Fitting a nanobody to the surface of ribonuclease VapC

A protein surface that mixes small side chains, exposed backbone and scattered charges is hard to grip. A binder must cover its nonpolar patches without crowding them, and offer new hydrogen bonds to the polar groups it takes away from water. That is the problem posed by this site of helices and loops on ribonuclease VapC from Actinomycetota.

The target sequence is: MIRYLVDSSLWIPILRGDADVKQRLSMLANAPASFVTCGPVQAELAAGRNERNSRAIDAIVRGLPSLALPSADSFIHAGELFAQARAARTPVRGIMDCLTALIAGAHRDVILIHRDKDFDSLGALHDFGAESWR

The starting nanobody is: DVQLVESGGGLVQPGGSLRLSCAASGDSVSNYLMGWYRQAPGKQRELVATIRRDGSTYYADSVKGRFTISRDNAKNTVYLQMNSLRPEDTAVYYCNAVKSDYYGTEEDYWGQGTLVTVSS

A model of the two together, with the target as the first chain:
């Protein structure tokens, strides 16, 4: 059974009323699959919290199972992956996406779904399940 | 663990083509992010192309449209088809396999390399 890790690049459009992304995500919910989150996604969503979206954000960040960082060394590994991306001339904009990729890579049954080109760049260098909705 | 052996390198004229092979043993290539890197004399090793477990590919800008990475799971082999070769493609080409484990640690395996020389 596939566990879908939904990146904030999909959650944020849904919270702003993107019906196409919402419908596509709903179609996955009818499959033998489940949805999960992780710390980096929870942090990014929480950073965008306001009075209007508070309940919807709480449903996501507190209502979904959260995958943990694989180890205490994961922060070092994220910095190394960030540097590898720069050295490979496919730089990414921040370390948070590197953490998300490492979390996804630790679980063979996890597919990160996203529409952020930084994950395409990281996918050239790190082994994790991913599906681009770009 | 996986062992990787490259082959297919050689001398070729500008505008020519070569096909590199990376034969894997000890594990299936389908379990890895497979890739090709190259290192020219006096330069840092650089990424050329990768192919993910799901079959999707990535290419460095310098090779897009000229090089094609592919994978044959039945032969446990990864290929790099190199067309429209230029003198600046001269390098030792390395096959690479990357696998993430449960602890988030990357297992990173390299072949010994195969030399490609593009010269008149």
């Amino acid at each position: 059974m596939i566990r879908y890790l939904v990146d904030s690049s999909l959650w944020i459009p849904i919270l702003r009323g993107d019906a196409d992304v919402k419908q596509r995500l709903s179609m996955l919910a009818n499959a033998p699959a489940s949805f999960v989150t992780c710390g980096p996604v929870q942090a990014e969503l929480a950073a965008g919290r306001n009075e209007r979206n508070s309940r919807a954000i709480d449903a996501i960040v507190r209502g979904l199972p959260s995958l943990a960082l694989p180890s205490a060394d994961s922060f070092i590994h994220a910095g190394e992956l960030f540097a590898q991306a720069r050295a490979a001339r496919t730089p990414v904009r921040g370390i948070m996406d590197c953490l998300t990729a490492l979390i996804a890579g630790a679980h063979r049954d996890v597919i990160l779904i996203h529409r952020d080109k930084d994950f395409d760049s990281l996918g050239a260098l790190h082994d994790f399940g991913a599906e681009s909705w770009r | 663990d996986v062992q990787l052996v490259e082959s297919g390198g050689g001398l070729v004229q500008p505008g020519g083509s070569l096909r590199l092979s990376c034969a894997a043993s000890g594990d299936s290539v389908s379990n890895y992010l497979m890739g090709w890197y190259r290192q020219a004399p006096g330069k840092q090793r650089e990424l050329v192309a990768t192919i993910r477990r799901d079959g999707s590919t990535y290419y460095a800008d310098s090779v897009k449209g000229r090089f094609t990475i592919s994978r044959d799971n039945a032969k446990n082999t990864v290929y790099l088809q190199m067309n429209s070769l230029r003198p600046e493609d001269t390098a030792v080409y390395y096959c690479n396999a990357v696998k993430s484990d449960y602890y988030g640690t990357e297992e990173d395996y390299w072949g010994q390399g195969t030399l490609v020389t593009v010269s008149s």

Residues are numbered sequentially along each chain, not by an antibody convention. Nothing here is measured experimentally: the structures and the effects on binding are all computational predictions. Each variant is built on the current lead, which is at first the starting nanobody.

The first variant combines L33H in CDR1 with V98N in CDR3, and the predicted outcome against the current lead is a large loss. The binder's Leu33 rests against target Leu125 and His126, while its Val98 only grazes target Leu125 and Asp127. Both mutations put polar groups near a nonpolar target side chain, which may be costly, but the variant has no reliable modelled pose and this comparison cannot separate the two.

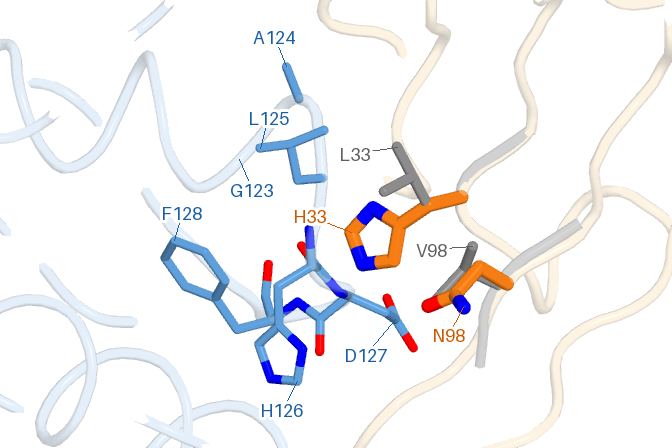
L33H and V98N laid onto the earlier pose near target Leu125, His126 and Asp127, with old side chains gray, new ones orange and target residues blue. Only one of the repeated predictions is pictured each time, with dashes for its possible hydrogen bonds; the text follows the consensus of the predictions, so the two can differ.

The binder with N31F in CDR1 and R53Y in CDR2 is expected to bind far less avidly than the current lead. Its Asn31 lies at the margin of target Arg108 and Asp127, whereas its Arg53 forms a salt bridge with that aspartate. Tyrosine cannot supply the positive charge, a plausible cause of the loss, although without a trustworthy pose the bulky phenylalanine is also suspect.

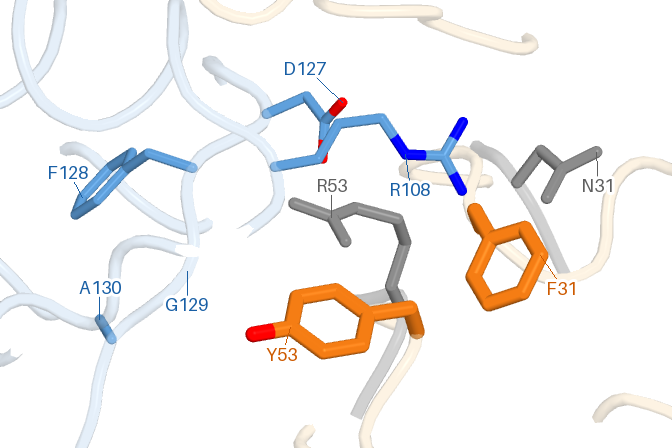
N31F and R53Y laid onto the earlier pose near target Arg108 and Asp127.

Taken alone, L33F sharply lowers predicted binding. Phenylalanine keeps the position nonpolar but replaces a branched side chain with a larger, flat ring. No dependable pose emerges, so it is only an inference that the ring fits poorly against target Leu125 and His126.

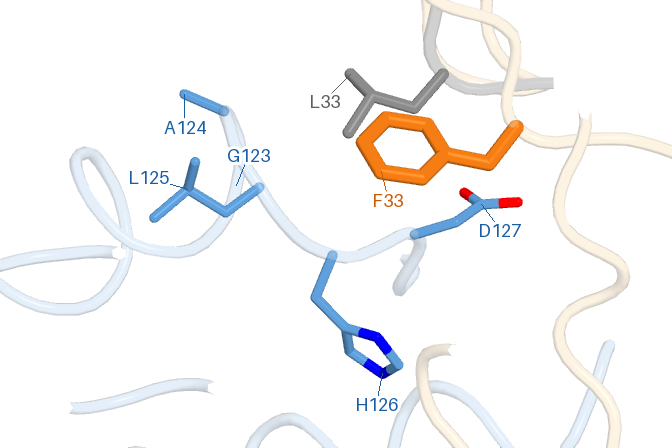
L33F beside target Leu125 and His126.

For L33A, the computed outcome relative to the current lead is another large loss, again without a settled pose. Alanine probably falls short of the target Leu125 and His126 surface that leucine covers. Since both a larger and a smaller nonpolar residue fare badly, shape seems to matter here as well as hydrophobicity.

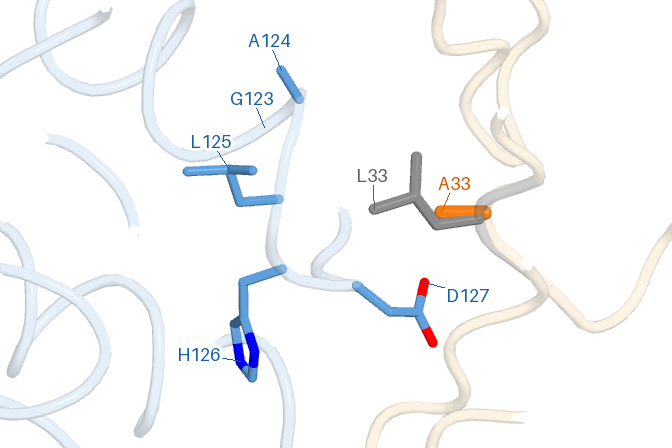
L33A laid onto the earlier pose near target Leu125 and His126.

With V98N alone, the binder is predicted to bind about as avidly as the current lead, which stays in place. Where valine made only glancing contact, asparagine hydrogen bonds to the backbone of target Asp127. Elsewhere, binder Tyr102 gains contact with target His107, and binder Ser100 loses its packing against Asp127. The new bond may merely repay the cost of taking an amide out of water. This result also points to L33H as the likely liability in the first variant.

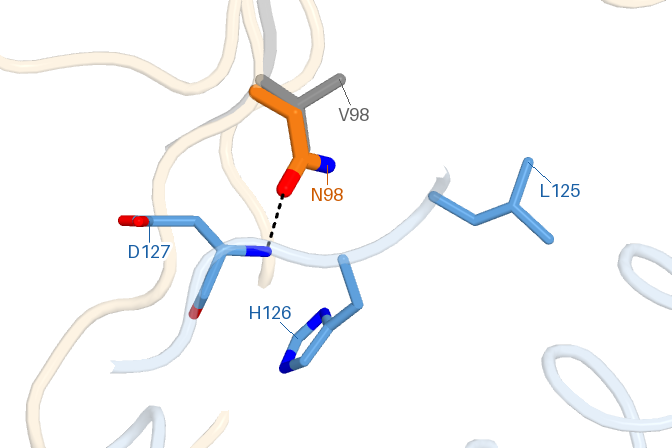
V98N beside target Leu125, His126 and Asp127.

In CDR3, S100L greatly lowers modelled binding. The binder's Ser100 nestles against target Gly105 and Asp127, hydrogen bonding to the glycine's backbone and, through its own backbone, to the aspartate. Leucine has no hydroxyl and likely needs more room than this spot offers, though the variant cannot be placed with confidence.

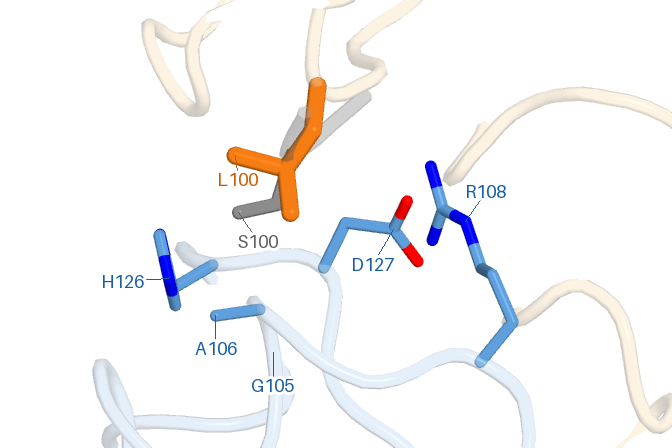
S100L beside target Gly105, Ala106 and Asp127.

The predicted outcome for Y58K in CDR2, set against the current lead, is a large loss. The binder's Tyr58 lies against target Ala124, and a flexible, charged lysine is probably a poor substitute for a ring covering that small nonpolar residue. Where the lysine would sit remains unresolved.

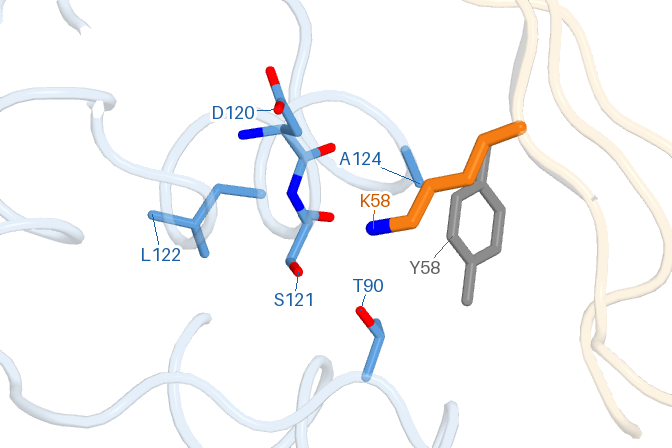
Y58K laid onto the earlier pose near target Thr90, Asp120 and Ala124.

A binder carrying Y102W and E106G in CDR3 is expected to bind much less avidly than the current lead. Its Tyr102 only brushes target Pro70 and Ala106, but its Glu106 leans on target His126 and hydrogen bonds to it. Glycine removes that side chain and may loosen the loop, while tryptophan adds bulk. No reliable pose is available, and either mutation could be responsible.

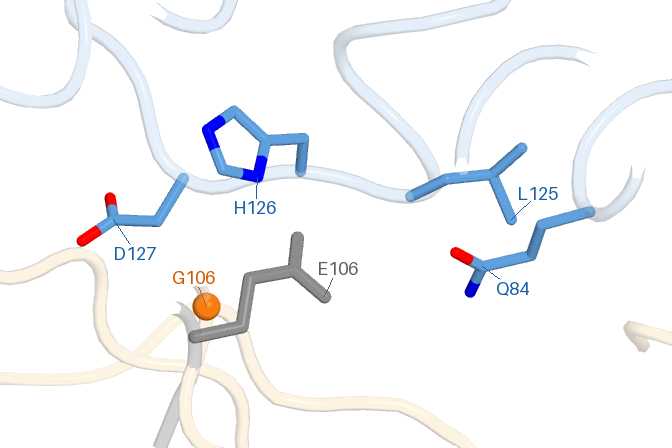
E106G beside target Gln84 and His126.

Together, D54N in CDR2 and V98I in CDR3 raise predicted binding, and this variant becomes the current lead. The binder's Asp54 scarcely reaches target Ala130, but Asn54 hydrogen bonds to its backbone, perhaps because an amide can donate a hydrogen bond where a carboxylate cannot. Binder Ile98, like valine, only skims target Leu125 and Asp127, and binder Tyr58 gains contact with target Thr90. The new bond is an attractive explanation, but neither mutation is tested alone.

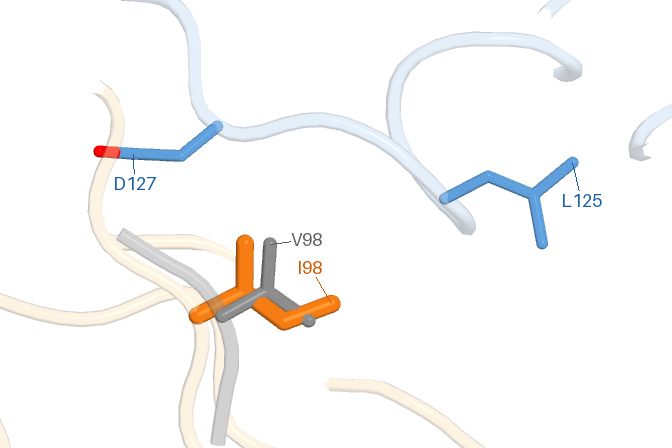
V98I beside target Leu125 and Asp127.

Against this new lead, the computed outcome for L33M with K99S is a large loss, with no credible pose. The binder's Leu33 now contacts target Asp127 as well as Leu125 and His126, and its Lys99, in CDR3, sits just within reach of target Arg108 and Asp127. Unbranched methionine may fail to reproduce leucine's fit, in keeping with the other replacements there, but removing a positive charge near the aspartate could also contribute.

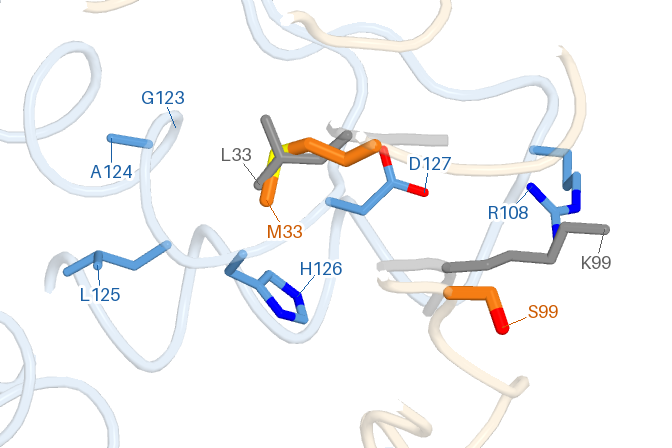
L33M and K99S near target Arg108, Leu125, His126 and Asp127.

The binder with Y103D in CDR3 is predicted to bind more avidly than the current lead, so the mutation is carried forward. Tyrosine and aspartate both make only marginal contact with target Pro70 and Ser71. The gain belongs to this single mutation, but the contacts do not explain it.

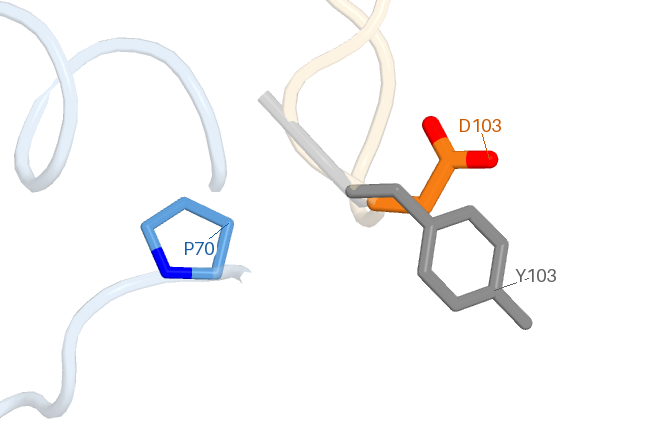
Y103D beside target Pro70.

Here S100T with E106Q lowers predicted binding, and the pair is set aside. Binder Thr100 keeps the serine's hydrogen bonds with target Asp127 and its contact with target Gly105, but no longer packs against the aspartate. Binder Gln106 retains the hydrogen bond to target His126 and adds packing there. Threonine's extra methyl group may disturb a close fit, although the two effects are not separated.

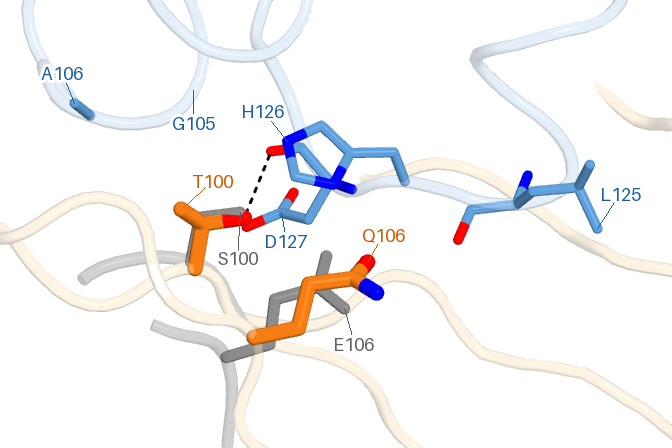
S100T and E106Q near target Gly105, His126 and Asp127.

For N54Y with G104A, the modelled outcome compared with the current lead is a large loss. Binder Tyr54 gives up the hydrogen bond to target Ala130 and instead lies against target Ile111 and Gly129. In CDR3, Ala104 presses on target Pro70, which glycine hardly met, and binder Ser100 loses its bond to the backbone of target Asp127. The added packing apparently fails to make up for the lost hydrogen bonds, whichever mutation matters more.

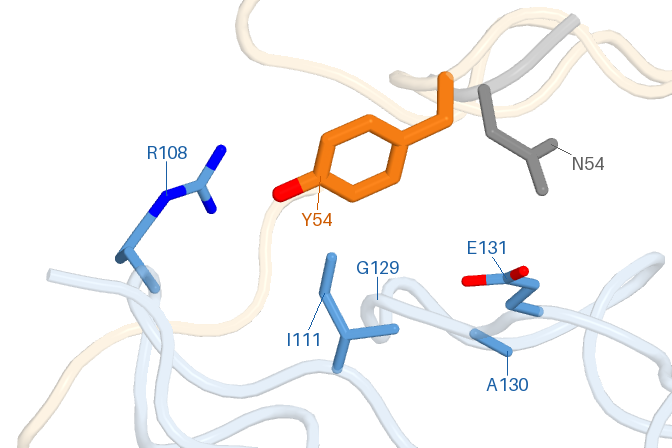
N54Y beside target Ile111, Gly129 and Ala130.

With Y102R and E106Q, the binder is expected to bind more avidly than the current lead, and both mutations are kept. Binder Arg102 stays at the fringe of target Pro70 and Ala106, as tyrosine did. Binder Gln106 preserves the hydrogen bond to target His126, packs against it, and also bonds to the backbone of target Asp127. The backbone of binder Asp103 gains a bond to target Ser71. A neutral amide may suit the neighborhood of Asp127 better than another negative charge, but E106Q also appears in a losing pair and cannot take the credit alone.

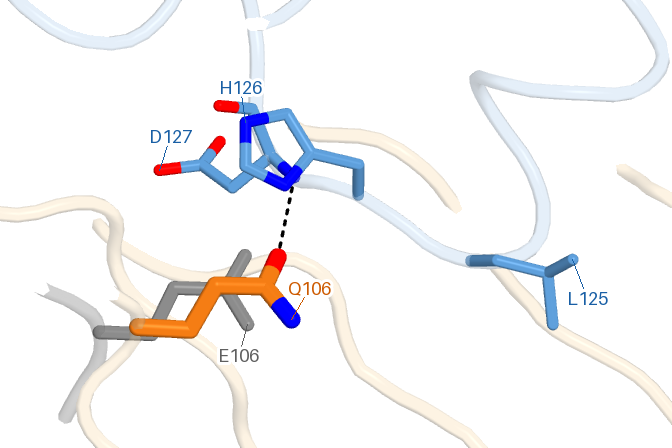
E106Q beside target Leu125, His126 and Asp127.

Combining I98V with G104L steeply lowers computed binding, leaving the current lead unchanged. Binder Val98 loses isoleucine's faint contact with target Leu125. Binder Leu104 settles against target Pro70, Ser74 and Leu102, where glycine made little contact, while binder Asp103 loses its bond to target Ser71. Both variants that add a side chain at position 104 lose a hydrogen bond elsewhere in CDR3, suggesting that glycine permits a useful loop shape, though each carries a second mutation.

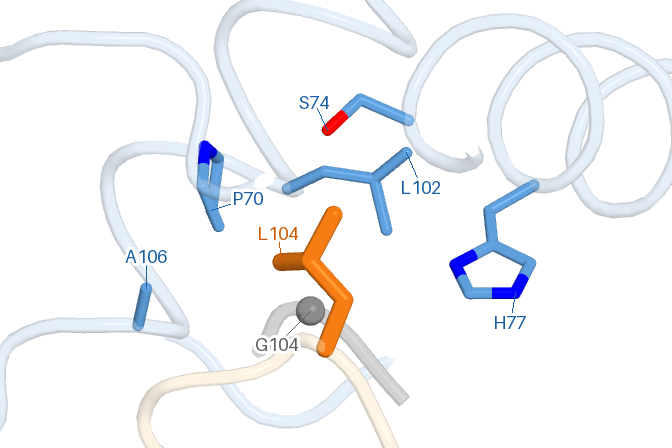
G104L beside target Pro70, Ser74 and Leu102.

The best design overall carries D54N, V98I, Y102R, Y103D and E106Q. It is predicted to bind far better than the starting nanobody, and its interface is modelled with confidence.

Its sequence is: DVQLVESGGGLVQPGGSLRLSCAASGDSVSNYLMGWYRQAPGKQRELVATIRRNGSTYYADSVKGRFTISRDNAKNTVYLQMNSLRPEDTAVYYCNAIKSDRDGTQEDYWGQGTLVTVSS

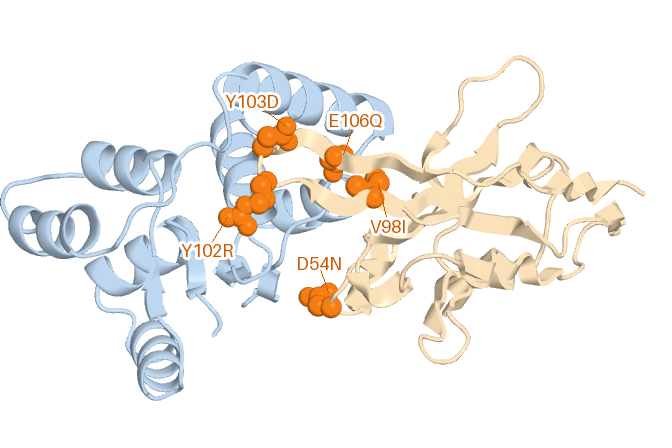
The final complex, with the target pale blue, the binder pale orange and the side chains that differ from the start as orange spheres.

The predictions favor a binder that covers the target's stretch from Gly123 to Ala130 with well-fitted nonpolar groups and hydrogen bonds to its backbone. For packing, they favor leucine at binder position 33, against target Leu125, His126 and Asp127, and tyrosine at 58, over target Thr90 and Ala124. The binder's polar Thr50, Arg52 and Asn54 engage the target backbone at Ala124, Phe128 and Ala130 respectively, although the first two are never varied. Around target Asp127, the preferred binder offers a positive Arg53, a small polar Ser100 and the neutral amide of Gln106.

At the edge of the interface, the predictions favor aspartate over tyrosine at binder position 103, while Ile98 and Arg102, like Asn54 and Gln106, are supported only as members of pairs. They disfavor reshaping Leu33, enlarging Ser100 or putting lysine at 58. On the weaker evidence of paired mutations, they also disfavor removing the charge at 53 or the side chain at 106, and adding bulk at 54 or 104, where new packing comes with the loss of hydrogen bonds.